A binder at this site has a mixed surface to satisfy: strand and loop backbone that can take hydrogen bonds, nonpolar side chains, and charges of both signs, all close together. The target was the small subunit of assimilatory nitrite reductase (NAD(P)H) from Pseudomonadota, and the binder was a 126-residue nanobody. Every structure and every effect on binding described here was computed, not measured.

Target sequence: MKDWTAVCSLDELPRLGARRVARARGMPVALFRTGDDRVFALLDRCPHKGGPLSQGIVYGDGVACPLHNQTISLADGHARAPDEGCTPTFACKLEDGRVWLDAEELAAKALDLQAPVAGPCAKAQA

Starting nanobody: QVQLVESGGGSVQAGGSLRLSCAASGNTSILVTMGWFRQAPGKEREGVAALLTGDGSTYYADSVKGRFTVSLDNAKNTVYLQMNSLKPEDTALYYCAAKRVDLDGSQSEAIFYNYWGQGTQVTVSA

Structure prediction before any mutation:
């Protein structure tokens, strides 16, 4: 069972945009809202050069990296072909008008990443 | 896994002062914000003050600005609320609370706080 923590109301996220979520350890989490009000969470780090995905352009179900305009899928954090690379995802849900993240993931996931994870998306990265 | 214990409540005449303490124990390294709420009889719980543990930034409800000061002693994992120029409307049960995540300091609602103390009563007589 996931340990959900409330982060914000949906209205606090810009449609087709993102906000940064601070946590005690590790890089911030980028929290995205699509044009049709779905929510997704990725590490705030582009897999190619490490740019902040929260500053990227959201369109459809992807985000374009602000540094090199590579598109990352919001659902799985994978760069779209022909680009390669993965960004860690965080479990996220919309419930009762509020956005929730998995507190265990916030405490433990992707704490020590120093460089972008270039190359094919490997399952072991999870 | 985090425990918060308040102390320092009591009775005081209008114009007086009290200092509340909240000792945090357990896995306190996961906390990014500590704050104070209060609840008067028949009213909803409201945010009073908050402090971001990383940079020490503070936030106050308009009703207490200039009269209340929140501070943190990192060595003791203790947050304080200094309450000066107390008024009868400050009478309430005061709760210490803490969060694991923060969206740039903008969420003051109780639902966003993960850990709570049992409360300490403050009574201000006219």

Residues are numbered sequentially along each chain, not by an antibody scheme. The starting design made nearly all its contacts through CDR3, with V32 of CDR1 resting against target R23 and A24. Each mutant was built on the working design, the best one so far, and compared with it.

## R100E+V101S

With this pair of CDR3 replacements, predicted affinity fell far below that of the starting design, which stayed the working design. Binder R100 had formed a salt bridge with target D3 and touched A103, while binder V101 had nestled among target T5, V7, V21 and L106.

The mutant had no reliable pose. An acid facing D3 could be repelled, and serine offers little to a nonpolar patch, but the two effects could not be separated.

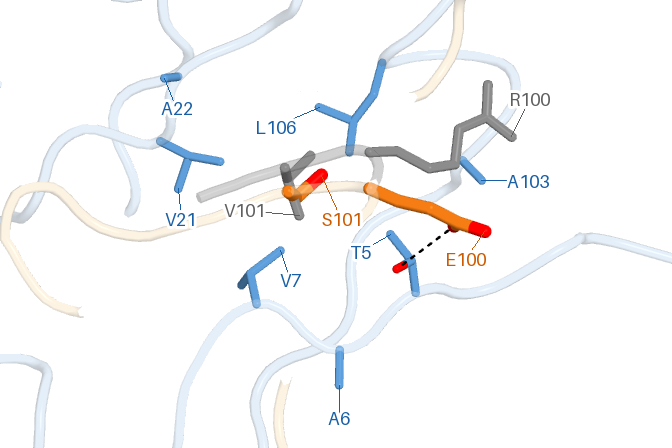
R100E+V101S near target T5, V7, V21, A103 and L106, with old side chains gray, new ones orange and target residues blue. In every panel, a dashed line is a polar contact in that particular model; the discussion ignores those that don't recur across predictions.

## D104E

Binding after D104E was predicted to be better, and the mutant became the working design. In CDR3, D104 had formed a salt bridge with target R19. Glutamate paired with target R20 instead, lay against it and bonded with it backbone to backbone, while a further hydrogen bond involved R19. The extra methylene probably let the same charge reach a better-placed partner.

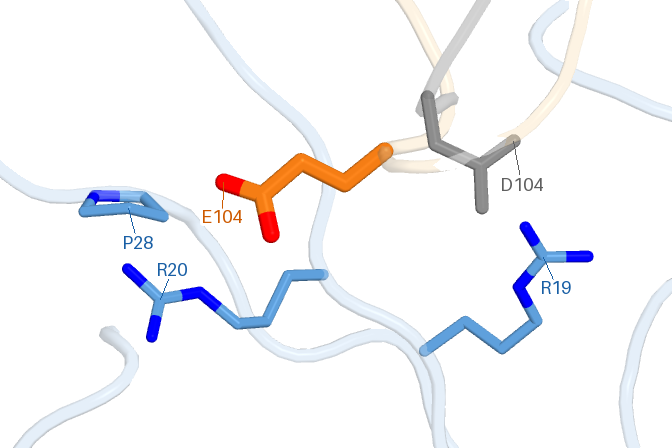
D104E beside target R19, R20 and P28.

## D102E

As a binder, D102E was expected to be on par with the working design, and it was not kept. Both acids at this CDR3 position made the same backbone-to-backbone hydrogen bond with target A22. Such a bond uses no side-chain atoms, which may be why length mattered little.

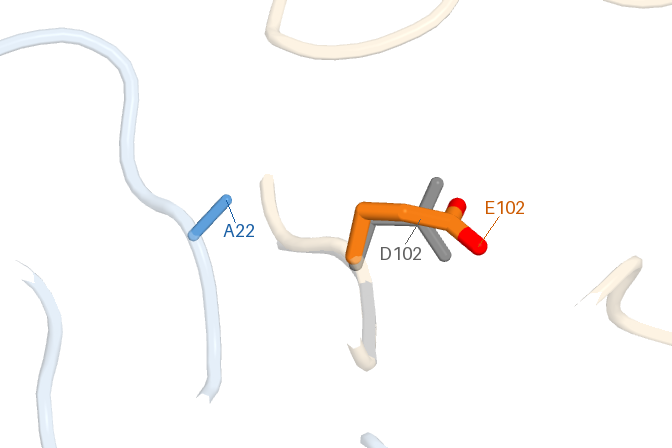
D102E beside target A22.

## L103E

Predicted binding dropped steeply with L103E, and the leucine stayed. It had packed from CDR3 against target C8, E12 and R19, whereas the mutant could not be placed with confidence. Although R19 might seem to invite an acid, glutamate probably gave up nonpolar packing while bringing a negative charge close to target E12.

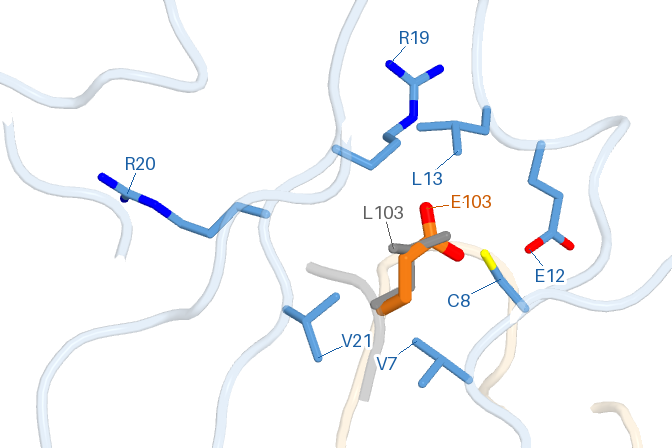
L103E among target residues including C8, E12 and R19.

## N114D

Computed affinity improved with N114D, which joined D104E in the working design. Both the amide and the acid at this CDR3 position hydrogen-bonded to target T5. Elsewhere, binder L103 lost touch with target E12, and binder E104 lost its packing and backbone pairing with target R20. A carboxylate may accept a stronger bond from threonine, but the contacts alone did not explain the gain.

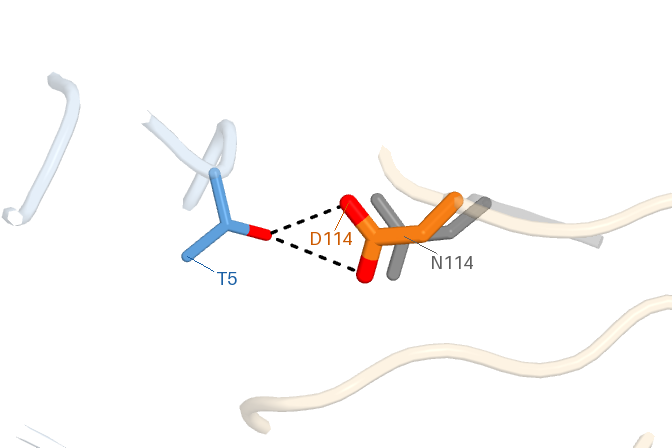
N114D beside target T5.

## L31G

After L31G, modelled binding matched that of the working design, so nothing was carried forward. This CDR1 leucine had only grazed target A24, and glycine made no lasting contact, suggesting that the side chain contributed little.

The L103 and E104 contacts lost with N114D returned, while binder R100 slipped off target A103 and binder V101 off target T5.

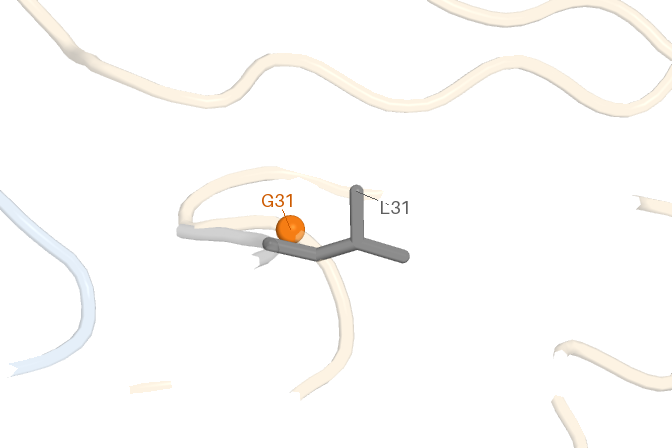
L31G, with no target residue near enough to be shown.

## S106Y

S106Y presumably left the nanobody about as good a binder as before, and it was set aside. The CDR3 serine had brushed target V7, and the much larger tyrosine found no stable partner. The same L103 and E104 contacts came back, while binder V101 lost its packing against target T5 and V7. An aromatic ring apparently added nothing without a surface to lie on.

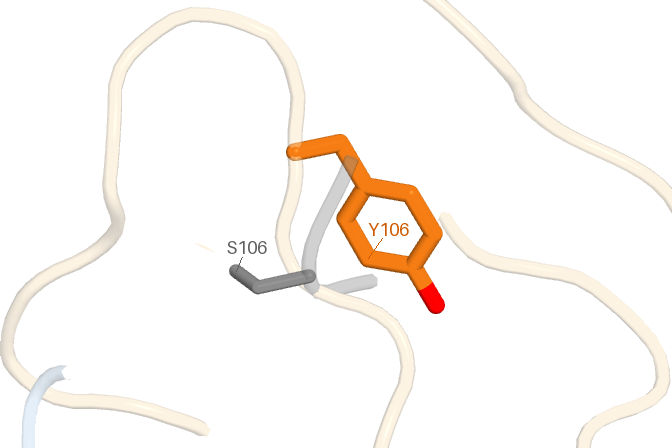
S106Y, with the old binder overlaid on the new pose and no target residue close enough to draw.

## K99R

Predicted binding went up with K99R, and the working design now carried D104E+N114D+K99R. Lysine at this CDR3 position had made no consistent contact, but arginine hydrogen-bonded to the backbone of target A6 and V7.

The charge was unchanged, so the likely advantage was the flat guanidinium group, whose several donors can serve neighbouring carbonyls. The gain came even though binder V101 lost contact with target T5 and L106.

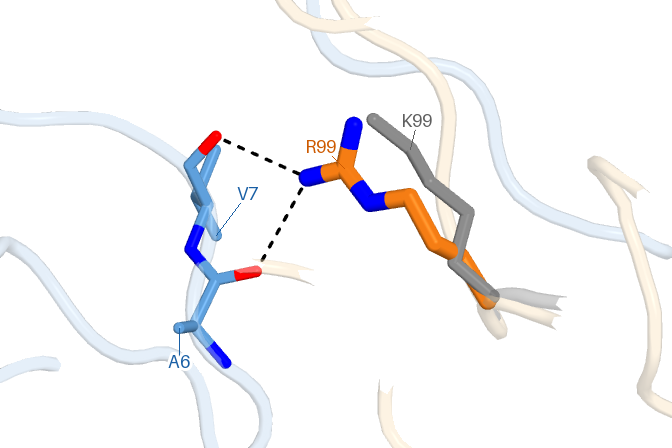
K99R beside target A6 and V7.

## D102M

Predicted affinity held level with D102M, and the aspartate remained. Methionine kept the backbone bond to target A22, and the L103 and E104 contacts with target E12 and R20 reappeared. Trading an acid for a flexible nonpolar chain made little difference, suggesting that the charge here was dispensable.

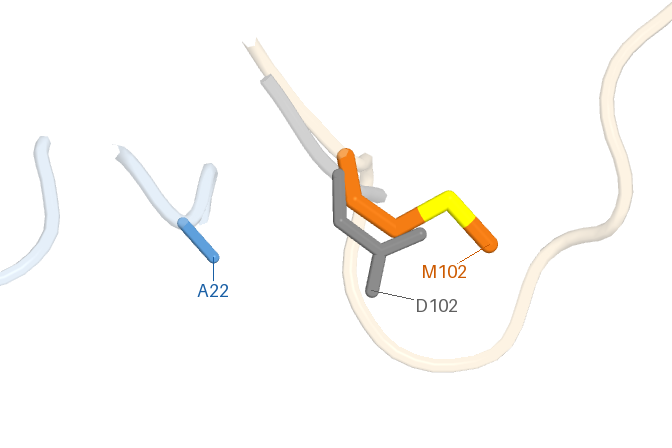
D102M beside target A22.

## D114W

Binding after D114W was computed to be far worse than that of the working design, and the replacement was dropped. Aspartate had hydrogen-bonded to target T5, whereas tryptophan held no lasting contact. Binder R99 also lost both its bonds to target A6 and V7.

The position seemed to need a compact polar group, as asparagine and aspartate both supplied. The bulky indole may also have disturbed the placement of the arginine.

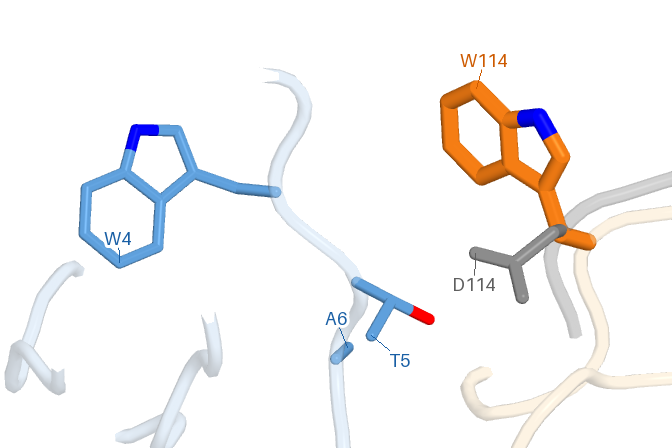
D114W beside target W4, T5 and A6.

## D102S

D102S was expected to bind as well as the working design, and it was not adopted. Small, polar serine preserved the backbone bond to target A22, just as glutamate and methionine had. The L103 and E104 contacts returned again, and their coming and going among equally rated mutants suggested that they were weak guides to the outcome.

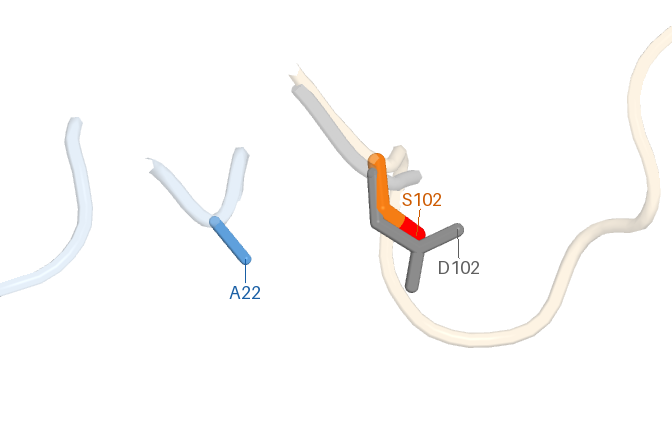
D102S beside target A22.

## R99P

Modelled binding went down sharply with R99P, so arginine was retained. Proline has no donor to offer, and the bonds to target A6 and V7 vanished. Its ring may also have strained the base of CDR3.

Contacts gained elsewhere did not compensate: binder R100 bonded to the backbone of target W4, binder V101 met target L106, and binder E104 paired with the backbone of target R20.

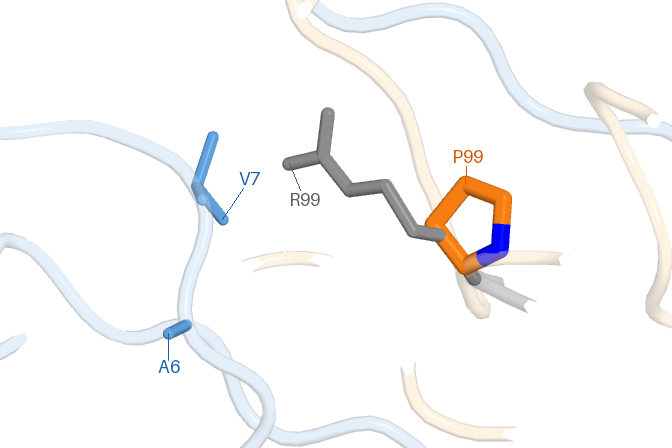
R99P beside target A6 and V7.

## I111E

Computed affinity was essentially unchanged by I111E, which was left behind. The CDR3 isoleucine had packed against target R98. Glutamate might have formed a salt bridge there, but it only skimmed R98 and A6. The L103 and E104 contacts resurfaced once more. Simply placing an opposite charge nearby was apparently not enough for a gain.

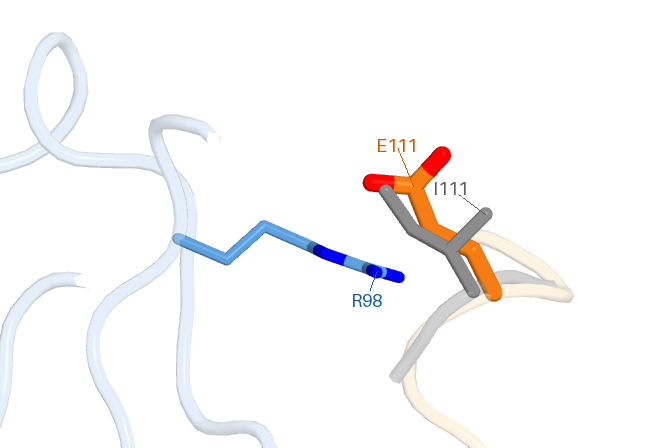
I111E beside target R98.

## R99Q

After R99Q, predicted binding was weaker than that of the working design, and arginine stayed. Glutamine can donate hydrogen bonds, but it is shorter and neutral, and it did not sustain those to target A6 and V7. Binder V101 regained target T5 and L106 without making up the loss. Of the four residues tried at position 99, only arginine held that stretch of backbone, probably through its combination of reach and multiple donors.

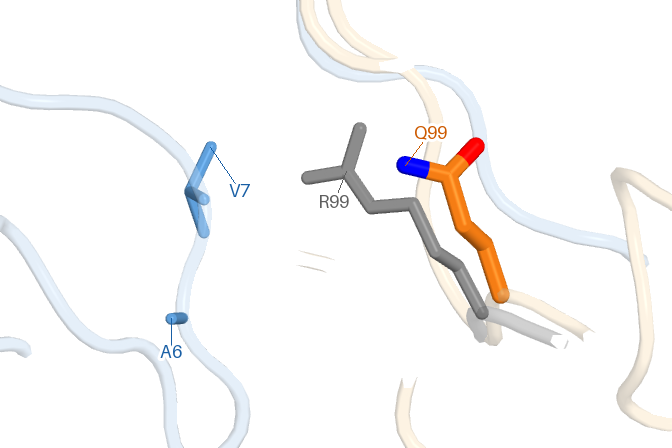
R99Q beside target A6 and V7.

## T33V+D102Y

Together, T33V+D102Y presumably made a better binder, and both replacements entered the working design. Neither threonine nor valine at CDR1 position 33 made steady contact with the target, and binder Y102 kept the usual backbone bond to target A22. Elsewhere, binder V101 regained target T5, binder L103 regained target E12, and binder E104 recovered its backbone pairing with target R20.

Those contacts had also appeared in mutants that brought no gain, so they did not explain this one. Neither replacement was tried alone, and the credit could not be assigned.

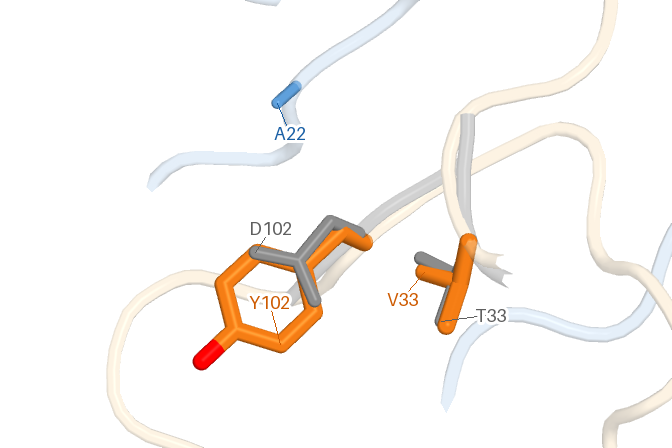
T33V+D102Y, shown with target A22.

## What this target wants

The best design overall carried T33V+K99R+D102Y+D104E+D114 in place of N114. It had a confidently modelled interface and was predicted to bind far better than the start.

Final nanobody: QVQLVESGGGSVQAGGSLRLSCAASGNTSILVVMGWFRQAPGKEREGVAALLTGDGSTYYADSVKGRFTVSLDNAKNTVYLQMNSLKPEDTALYYCAARRVYLEGSQSEAIFYDYWGQGTQVTVSA

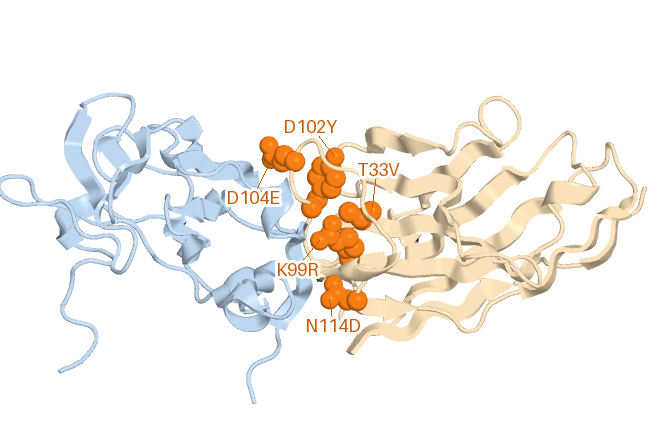
The whole final complex, with the target pale blue, the binder pale orange and side chains that differ from the start as orange spheres.

The predictions favored a CDR3 that combined backbone hydrogen bonds with nonpolar packing. They preferred arginine at binder position 99 for the backbone of target A6 and V7, glutamate at 104 for target R20, and a small acceptor, ideally aspartate, at 114 for target T5. They also supported keeping binder L103 against target C8, E12 and R19 and, as a pair, binder R100 for target D3 and binder V101 for target T5, V7 and V21.

Binder position 102 bonded to target A22 through its backbone and tolerated varied side chains, with tyrosine favored in the company of V33. Positions 31, 106 and 111 each accepted the one replacement tried. Binder F112 lay against target A6, V7, C8 and R98, and binder V32 against target R23 and A24, but neither was varied.

The predictions argued against an acid at 103, tryptophan at 114, proline or glutamine at 99, and the combination R100E+V101S.